# A minibinder against Mycoplasmopsis pulmonis thioredoxin

Target thioredoxin: METLLWKDAREKIKKGVNFVEFAAPWCPDCVMMKPVIEQVEQEIKNLNLPVNFYHVNADESGMFRKADAEVAVLRIPTHYIVKDGKQVFIGYEYFPKHILVEKIKELFK

Starting binder: GPDYVGMSDEELRALSREEQEEAARAFYREFGVDPEKVEGLLAEEPDEMLVKMLRARRRHLRRRRAQ

In silico complex, binder last:
């Protein structure tokens, strides 16, 4: 999973299907979820689905806990799925692998 | 495994490293993470972070029970 500054990620997610994980190293929930997200990425890759996975530091994004930001990063980790620049899913904290995989697969049905 | 959801902070910190790791394994089993990857993660995590992770998960589950 590639780590980007938000300024770069916001341009890359304008095309295709993208999964953006907003997190921070001080966040224990984020540390717990990291292996889950890594396996989501691997499963999507094994299915040959054209999805980009990005990690963005929530503090560096300038959006953490800011209700009027372009992405609602209200709690972390934030699991953000975007298709051609349009939000299709946002979720917070804990999701099992299979739930996130299904939300991505739905975009290719 | 131990019901860490009912434990105080003091009780949670008193768990051995092995007991803390088993609680984390139960979480990752539930969340669908391959056991081999879980062992790699646990080998790298400092004791302080592992305790913080369990406290965060305990808080999350307590909020769900209160709903």
């Amino acid at each position: 999973m590639e780590t980007l500054l938000w300024k770069d990620a916001r341009e890359k997610i304008k095309k295709g299907v993208n999964f953006v994980e907003f997190a921070a190293p001080w966040c224990p929930d984020c540390v717990m979820m990291k292996p889950v997200i890594e396996q989501v990425e691997q499963e999507i890759k094994n299915l040959n689905l054209p999805v980009n996975f990005y990690h963005v530091n929530a503090d560096e994004s300038g959006m953490f806990r800011k209700a009027d930001a372009e992405v609602a990063v209200l709690r972390i980790p934030t699991h953000y799925i975007v298709k051609d620049g349009k939000q299709v899913f946002i979720g917070y904290e804990y999701f099992p692998k299979h739930i996130l995989v299904e939300k991505i697969k739905e975009l290719f049905k | 495994g131990p019901d860490y959801v009912g434990m105080s902070d003091e009780e949670l910190r008193a768990l051995s490293r092995e007991e803390q790791e088993e609680a984390a394994r139960a979480f990752y089993r539930e969340f669908g993470v391959d056991p081999e990857k879980v062992e790699g993660l646990l080998a790298e995590e400092p004791d302080e972070m592992l305790v913080k992770m369990l406290r965060a998960r305990r808080r999350h589950l307590r909020r769900r029970r209160a709903q």

The site centred on a helical, largely nonpolar stretch of the target formed by P28, V31, M32, P35 and V36. Beside it ran a loop carrying Y94, F95 and P96, and around the edges lay the polar residues D29, Q39, E93 and K97. The binder covered this surface mainly with its second and fourth helices, helped by the third helix and the loop leading into it.

All structures and effects on binding described here came from computation rather than experiment. Each candidate carried one mutation and was compared with the parent sequence, meaning the best design up to that point.

## Helices 2 and 4 across the site

The first candidate carried F31I, at the end of binder helix 2. The phenylalanine had rested against target M33, V36, Y94, F95 and P96, with a hydrogen bond between its backbone and that of K97. By the model, the mutant was far less likely to bind. It could not be placed reliably on the target, perhaps because a short, branched hydrocarbon lost the ring's broad contact and offered nothing in exchange.

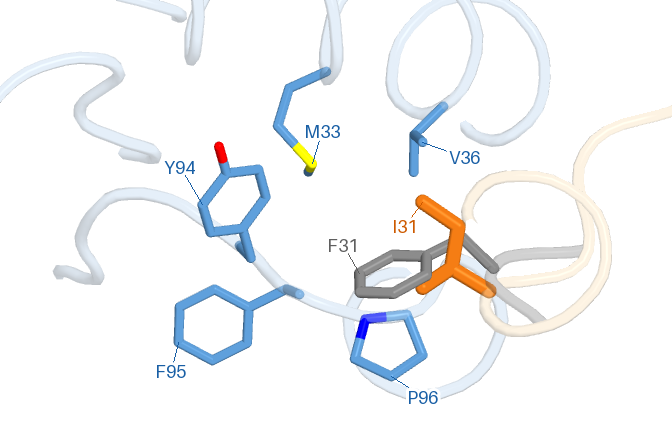
Binder F31I beside target M33, V36 and Y94 to P96, with the old side chain gray, the new one orange and target residues blue. These views use one predicted model apiece and draw its polar contacts as dashes; a bond that most other predictions lack is treated as absent in the text.

On binder helix 4, H60R replaced a histidine that lay against target Y94. Binding became much less likely in the prediction, and no dependable complex emerged. A compact imidazole can sit snugly beside a tyrosine ring, and the longer, charged arginine may not have fitted the same space.

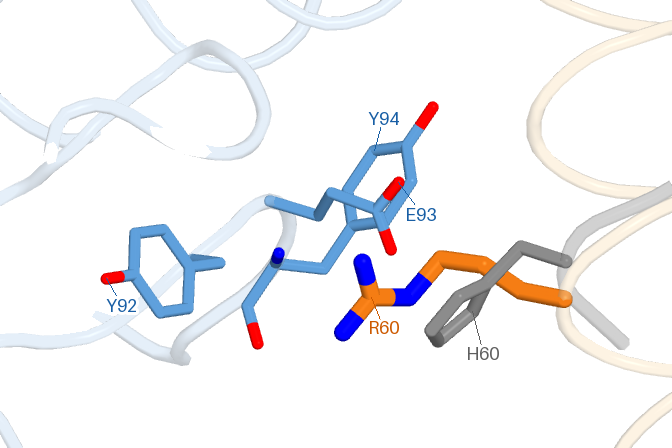
Binder H60R laid onto the parent pose, with target Y92, E93 and Y94.

One turn farther along, R63L put leucine in place of an arginine that formed a salt bridge with target E93. The model judged this candidate less likely to bind and left its position uncertain. Leucine cannot pair with a carboxylate, so losing the charge partner for E93 was the probable cost.

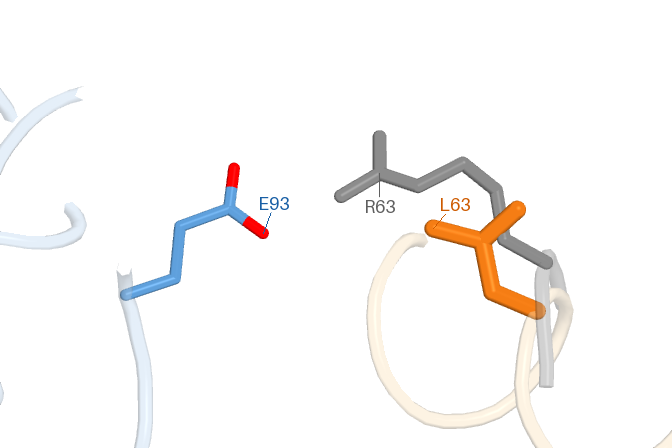
Binder R63L superimposed on the parent pose, next to target E93.

Y28M altered a helix 2 tyrosine that hydrogen-bonded to the backbone of target M32 and touched M32, P35 and V36. This candidate was less likely to bind, by the model, and had no trustworthy docking arrangement. Methionine kept the nonpolar character but lacked the ring and hydroxyl, either of which may have mattered.

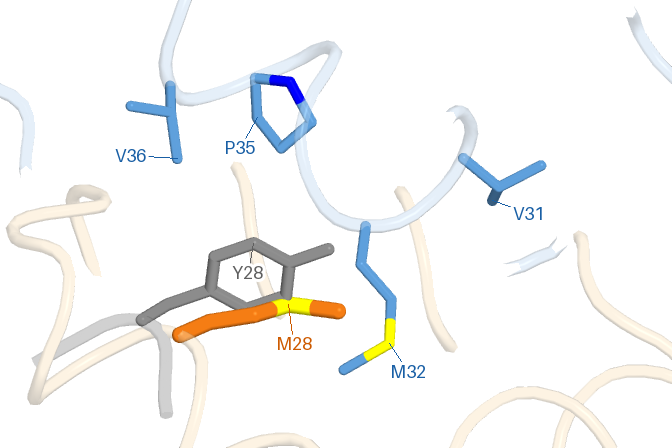
Binder Y28M with target V31, M32, P35 and V36.

F31L substituted leucine for the binder ring lying between target M33 and V36 and the Y94 loop. The predicted chance of binding fell sharply, and the complex was poorly defined. Leucine branches farther from the backbone than isoleucine, so the two results suggested that aliphatic bulk did not suit this position, wherever the branch lay.

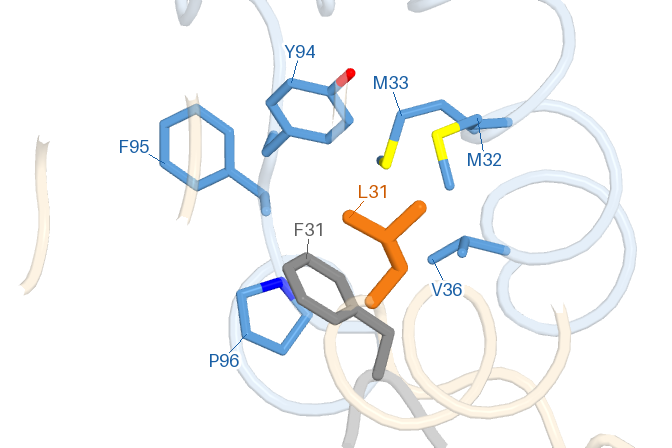
Binder F31L laid onto the parent pose, among target M32, M33, V36 and Y94 to P96.

F31E introduced an acid at the same position, where phenylalanine had contacted target M33, V36 and Y94 to P96. The model rated this candidate more likely to bind, and it became the parent sequence.

Binder E31 lay against target Y94 and hydrogen-bonded both to that residue and to the backbone of K97. Elsewhere, binder F27 reached target V36, and binder E45 reached target V31. Binder G32 lost its hydrogen bond to target K97, while binder Y28 and D34 kept their hydrogen bonds but lost their packing with target M32 and Q39, respectively. Directional bonds from the carboxylate plausibly made up for the missing ring, as neither aliphatic residue could.

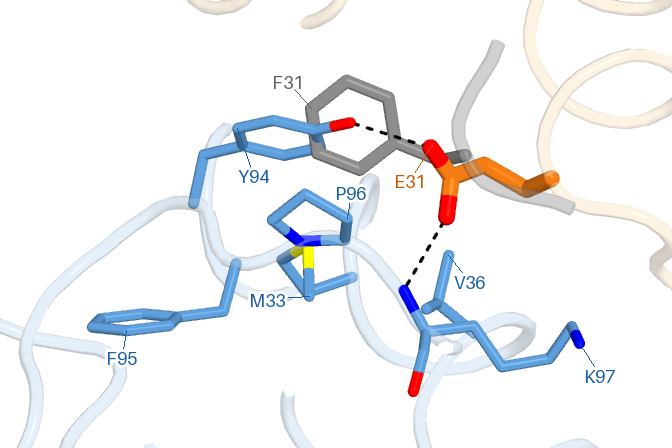
Binder F31E with target M33, V36 and Y94 to K97.

## Along the target helix, from V31 to Q39

M53L changed a methionine on binder helix 4 that sat against target V31 and M32. Compared with the new parent, the mutant was far less likely to bind in the model, which found no convincing placement for it. Both residues are nonpolar and similar in size, so the shape of leucine's forked tip may have been responsible.

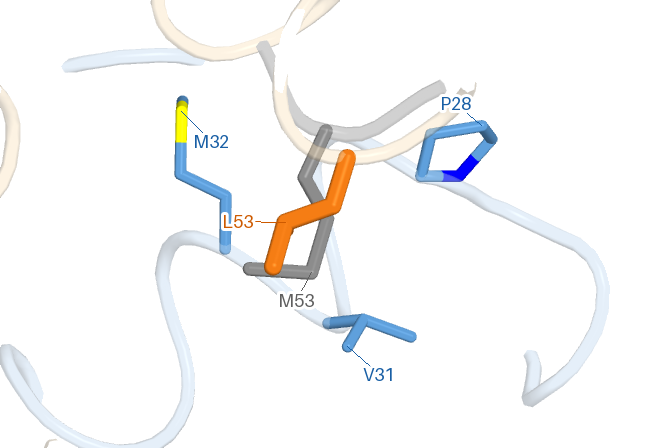
Binder M53L overlaid on the parent pose, with target P28, V31 and M32.

In the loop after binder helix 2, D34N neutralized an aspartate whose backbone hydrogen-bonded to target Q39. The computed likelihood of binding dropped steeply, with no reliable bound structure. That contact did not explain the result, since asparagine offers the same backbone.

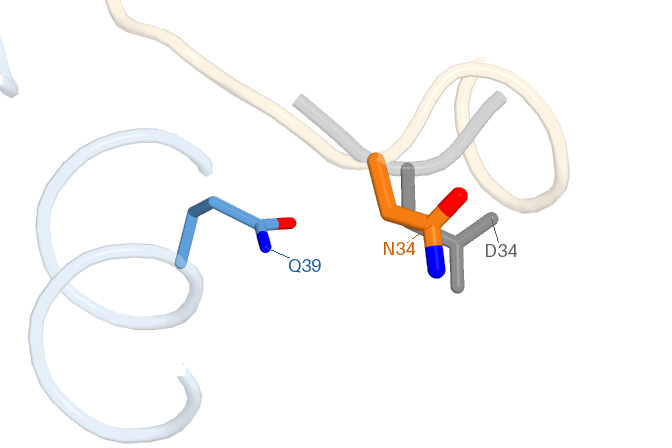
Binder D34N laid onto the parent pose, near target Q39.

Next door, V33M lengthened a binder valine nestled against target P35 and V36. This candidate came out of the model much less likely to bind, and its docking was unresolved. There may have been too little room for a longer side chain between the binder loop and the target helix.

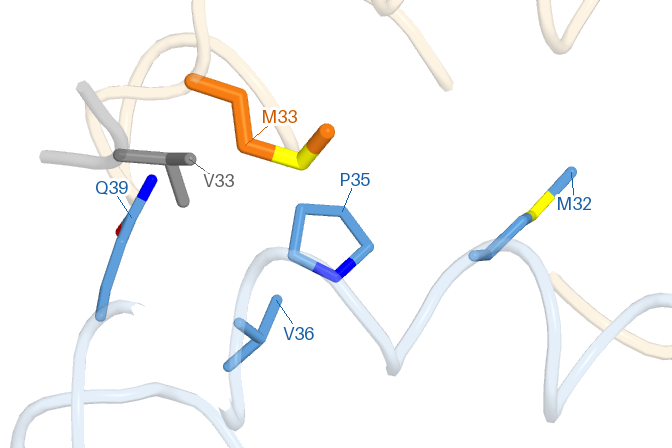
Binder V33M with target M32, P35, V36 and Q39.

Y28M was then made in the parent carrying E31, where the binder tyrosine still bonded to the backbone of target M32 and touched P35 and V36. Here the model made binding far less likely and gave no credible complex. Seeing a loss in both backgrounds strengthened the inference that the tyrosine helped anchor helix 2.

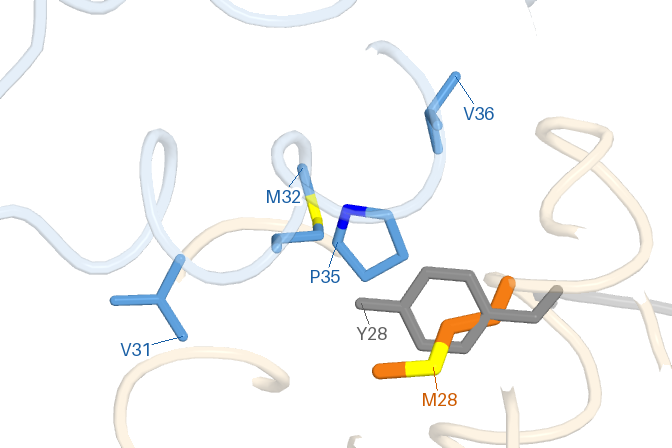
Binder Y28M superimposed on the parent pose, beside target V31, M32, P35 and V36.

Y28I exchanged the same tyrosine, with its bond to target M32 and its contacts at P35 and V36, for a compact, branched residue. It too was far less likely to bind, by the model, and could not be positioned with confidence. Neither a flexible nor a rigid nonpolar chain seemed able to stand in for a hydrogen-bonding ring.

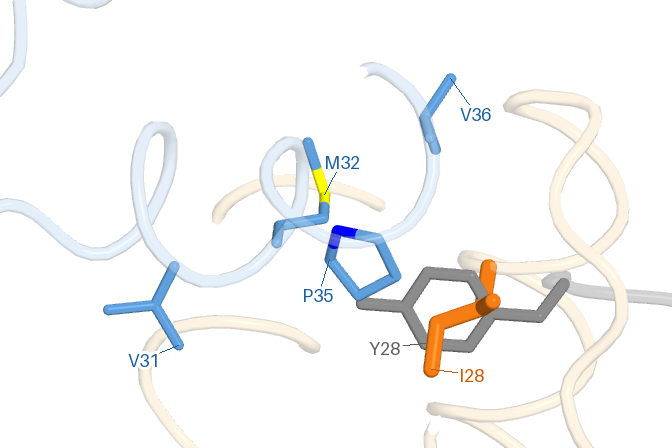
Binder Y28I laid onto the parent pose, beside target V31, M32, P35 and V36.

## Helix 4 over target D29 and M32

R57M removed the charge from a binder arginine that leaned on target M32. The prediction was that binding became much less likely, and no well-defined complex was obtained. The contacts offered no clear reason, because methionine would ordinarily be a reasonable neighbour for another methionine.

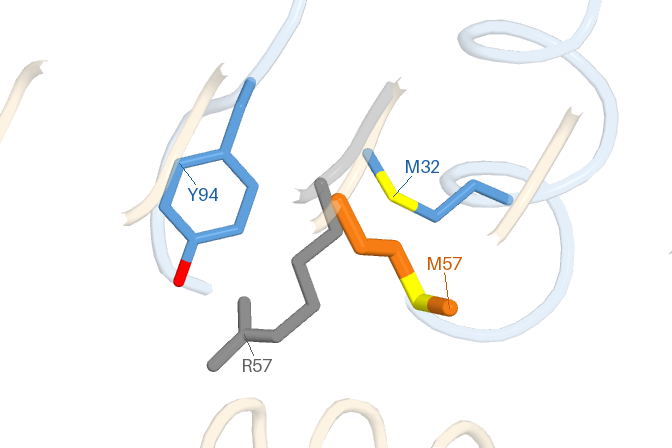
Binder R57M overlaid on the parent pose, with target M32 and Y94.

With R59Y, tyrosine replaced the binder arginine that formed a salt bridge to target D29. The model found this candidate far less likely to bind and could not settle its orientation. Together with R63L, the result suggested that the acids bordering the site needed positively charged partners.

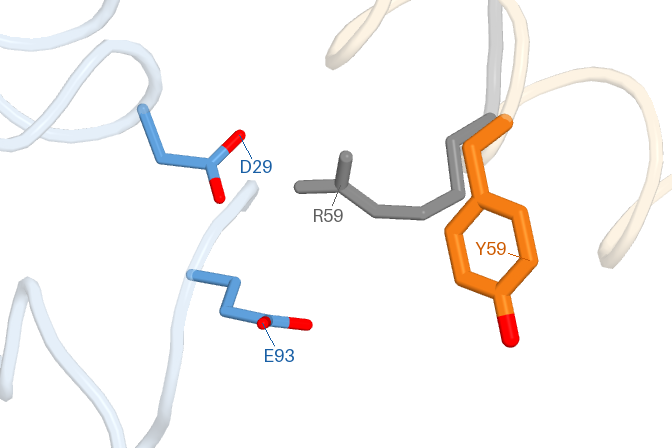
Binder R59Y laid onto the parent pose, with target D29 and E93.

A56M enlarged a binder alanine that lay directly against target D29. Modelled binding was much less likely, and the bound arrangement was uncertain. An alanine in contact often marks a close approach between backbones, so methionine may have held helix 4 away from the target.

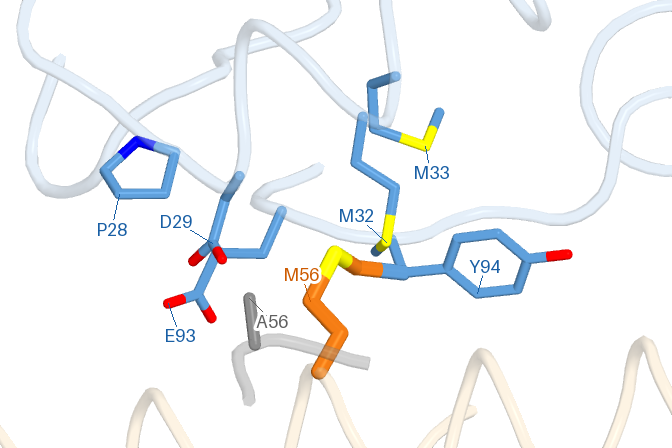
Binder A56M among target P28, D29, M32, M33, E93 and Y94.

## Around target V31 and M32

E45M changed a glutamate in the loop before binder helix 4, where it contacted target V31. By the model, this candidate was more likely to bind, and the mutation joined F31E in the parent sequence. The methionine only grazed V31, and binder F27 lost its contact with target V36, so added packing did not account for the gain. Removing a charge from beside a nonpolar residue may have helped.

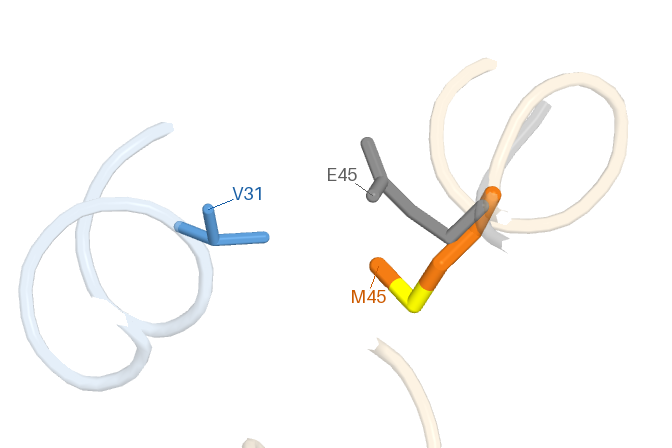
Binder E45M next to target V31.

On helix 2, F27V shortened a binder phenylalanine that spanned target M32 and Y94. The candidate was predicted to be less likely to bind. Valine made no consistent contact with the target. Binder E31 traded its packing against target Y94 for K97, and binder K37 met target Q39, but these shifts apparently did not offset the loss of the ring's reach.

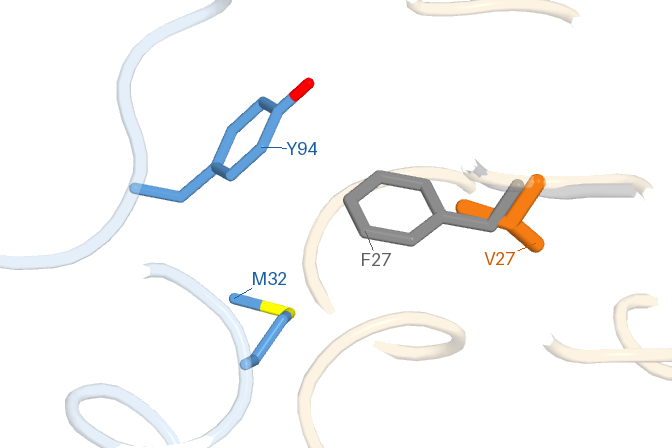
Binder F27V with target M32 and Y94.

R57I placed isoleucine on binder helix 4, where the arginine by now only brushed target M32 and Y94. Binding became far more likely, according to the model, and the mutation was carried forward.

Binder I57 settled against target M32. Binder A56 gained contact with target P28, and binder D34 and K37 both closed onto target Q39. A compact side chain, branched near the backbone, may have fitted M32 well enough to improve the seating of the whole binder. Nonpolar character alone was a doubtful explanation given R57M, although that mutation had been made before E45M entered the parent.

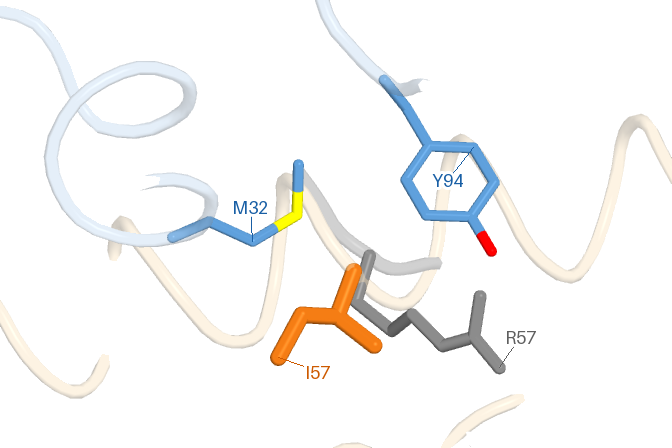
Binder R57I with target M32 and Y94.

M53I put isoleucine one turn away, replacing the binder methionine that touched target V31 and M32. The model found it about as likely to bind as the parent sequence, which was retained. Isoleucine kept both contacts and added target P28, while binder A56 lost P28 and binder F27 lost target M32, so the changes may have cancelled. The contrast with M53L could have reflected either side-chain shape or the different parent.

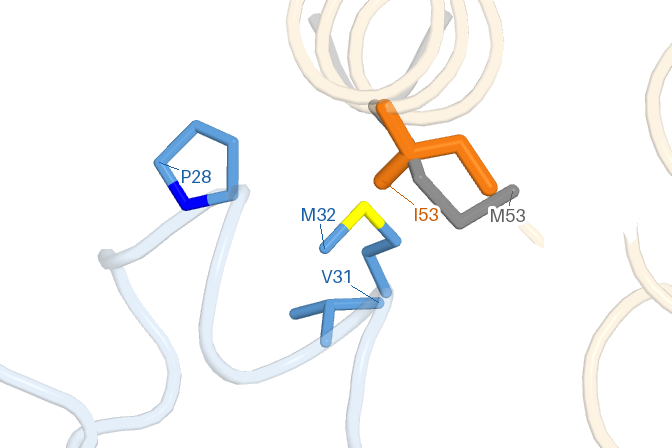
Binder M53I with target P28, V31 and M32.

## The whole interface

The best design combined F31E, E45M and R57I. By the model it was far more likely to bind than the starting binder, and its interface was predicted with confidence.

Final binder: GPDYVGMSDEELRALSREEQEEAARAFYREEGVDPEKVEGLLAEMPDEMLVKMLRAIRRHLRRRRAQ

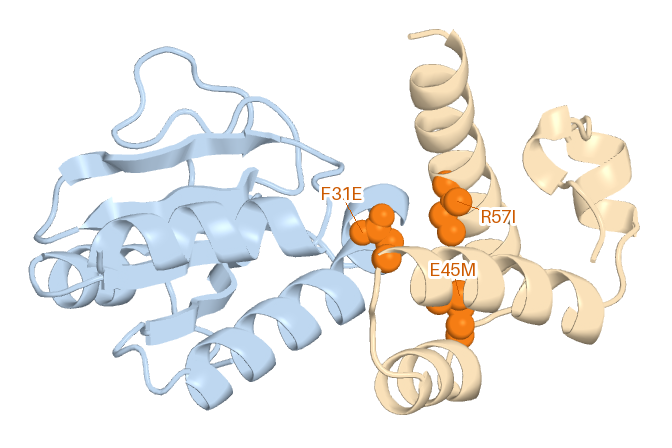
The final complex, with the target pale blue, the binder pale orange and the side chains changed by F31E, E45M and R57I as orange spheres.

At the centre of the site, the predictions favored closely fitted nonpolar side chains over target P28, V31 and M32. In the binder, that meant phenylalanine at 27, methionine or isoleucine at 53, a small alanine at 56 and isoleucine at 57, with methionine preferred to glutamate at 45. Over target P35 and V36, they favored a compact valine at 33 and a tyrosine at 28 that could also bond to the backbone of M32. Binder K37, L41, M49 and K52 contributed contacts too, but were never varied.

Around the rim, the predictions favored specific polar partners. Binder E31 hydrogen-bonded to target Y94 and the K97 backbone, while binder R59 and R63 paired with target D29 and E93. Binder H60 bonded to target D29 and lay against M32 and Y94, and aspartate was preferred to asparagine at binder position 34, beside target Q39.

The binder changes to avoid, by the model, were removing the rings at 27 or 28, placing a branched aliphatic residue at 31, lengthening the side chains at 33, 56 or 60, and giving up either salt bridge. Leucine at 53 and methionine at 57 were also disfavored in the parent where they were tried, suggesting that this target's nonpolar patch was selective about shape as well as chemistry.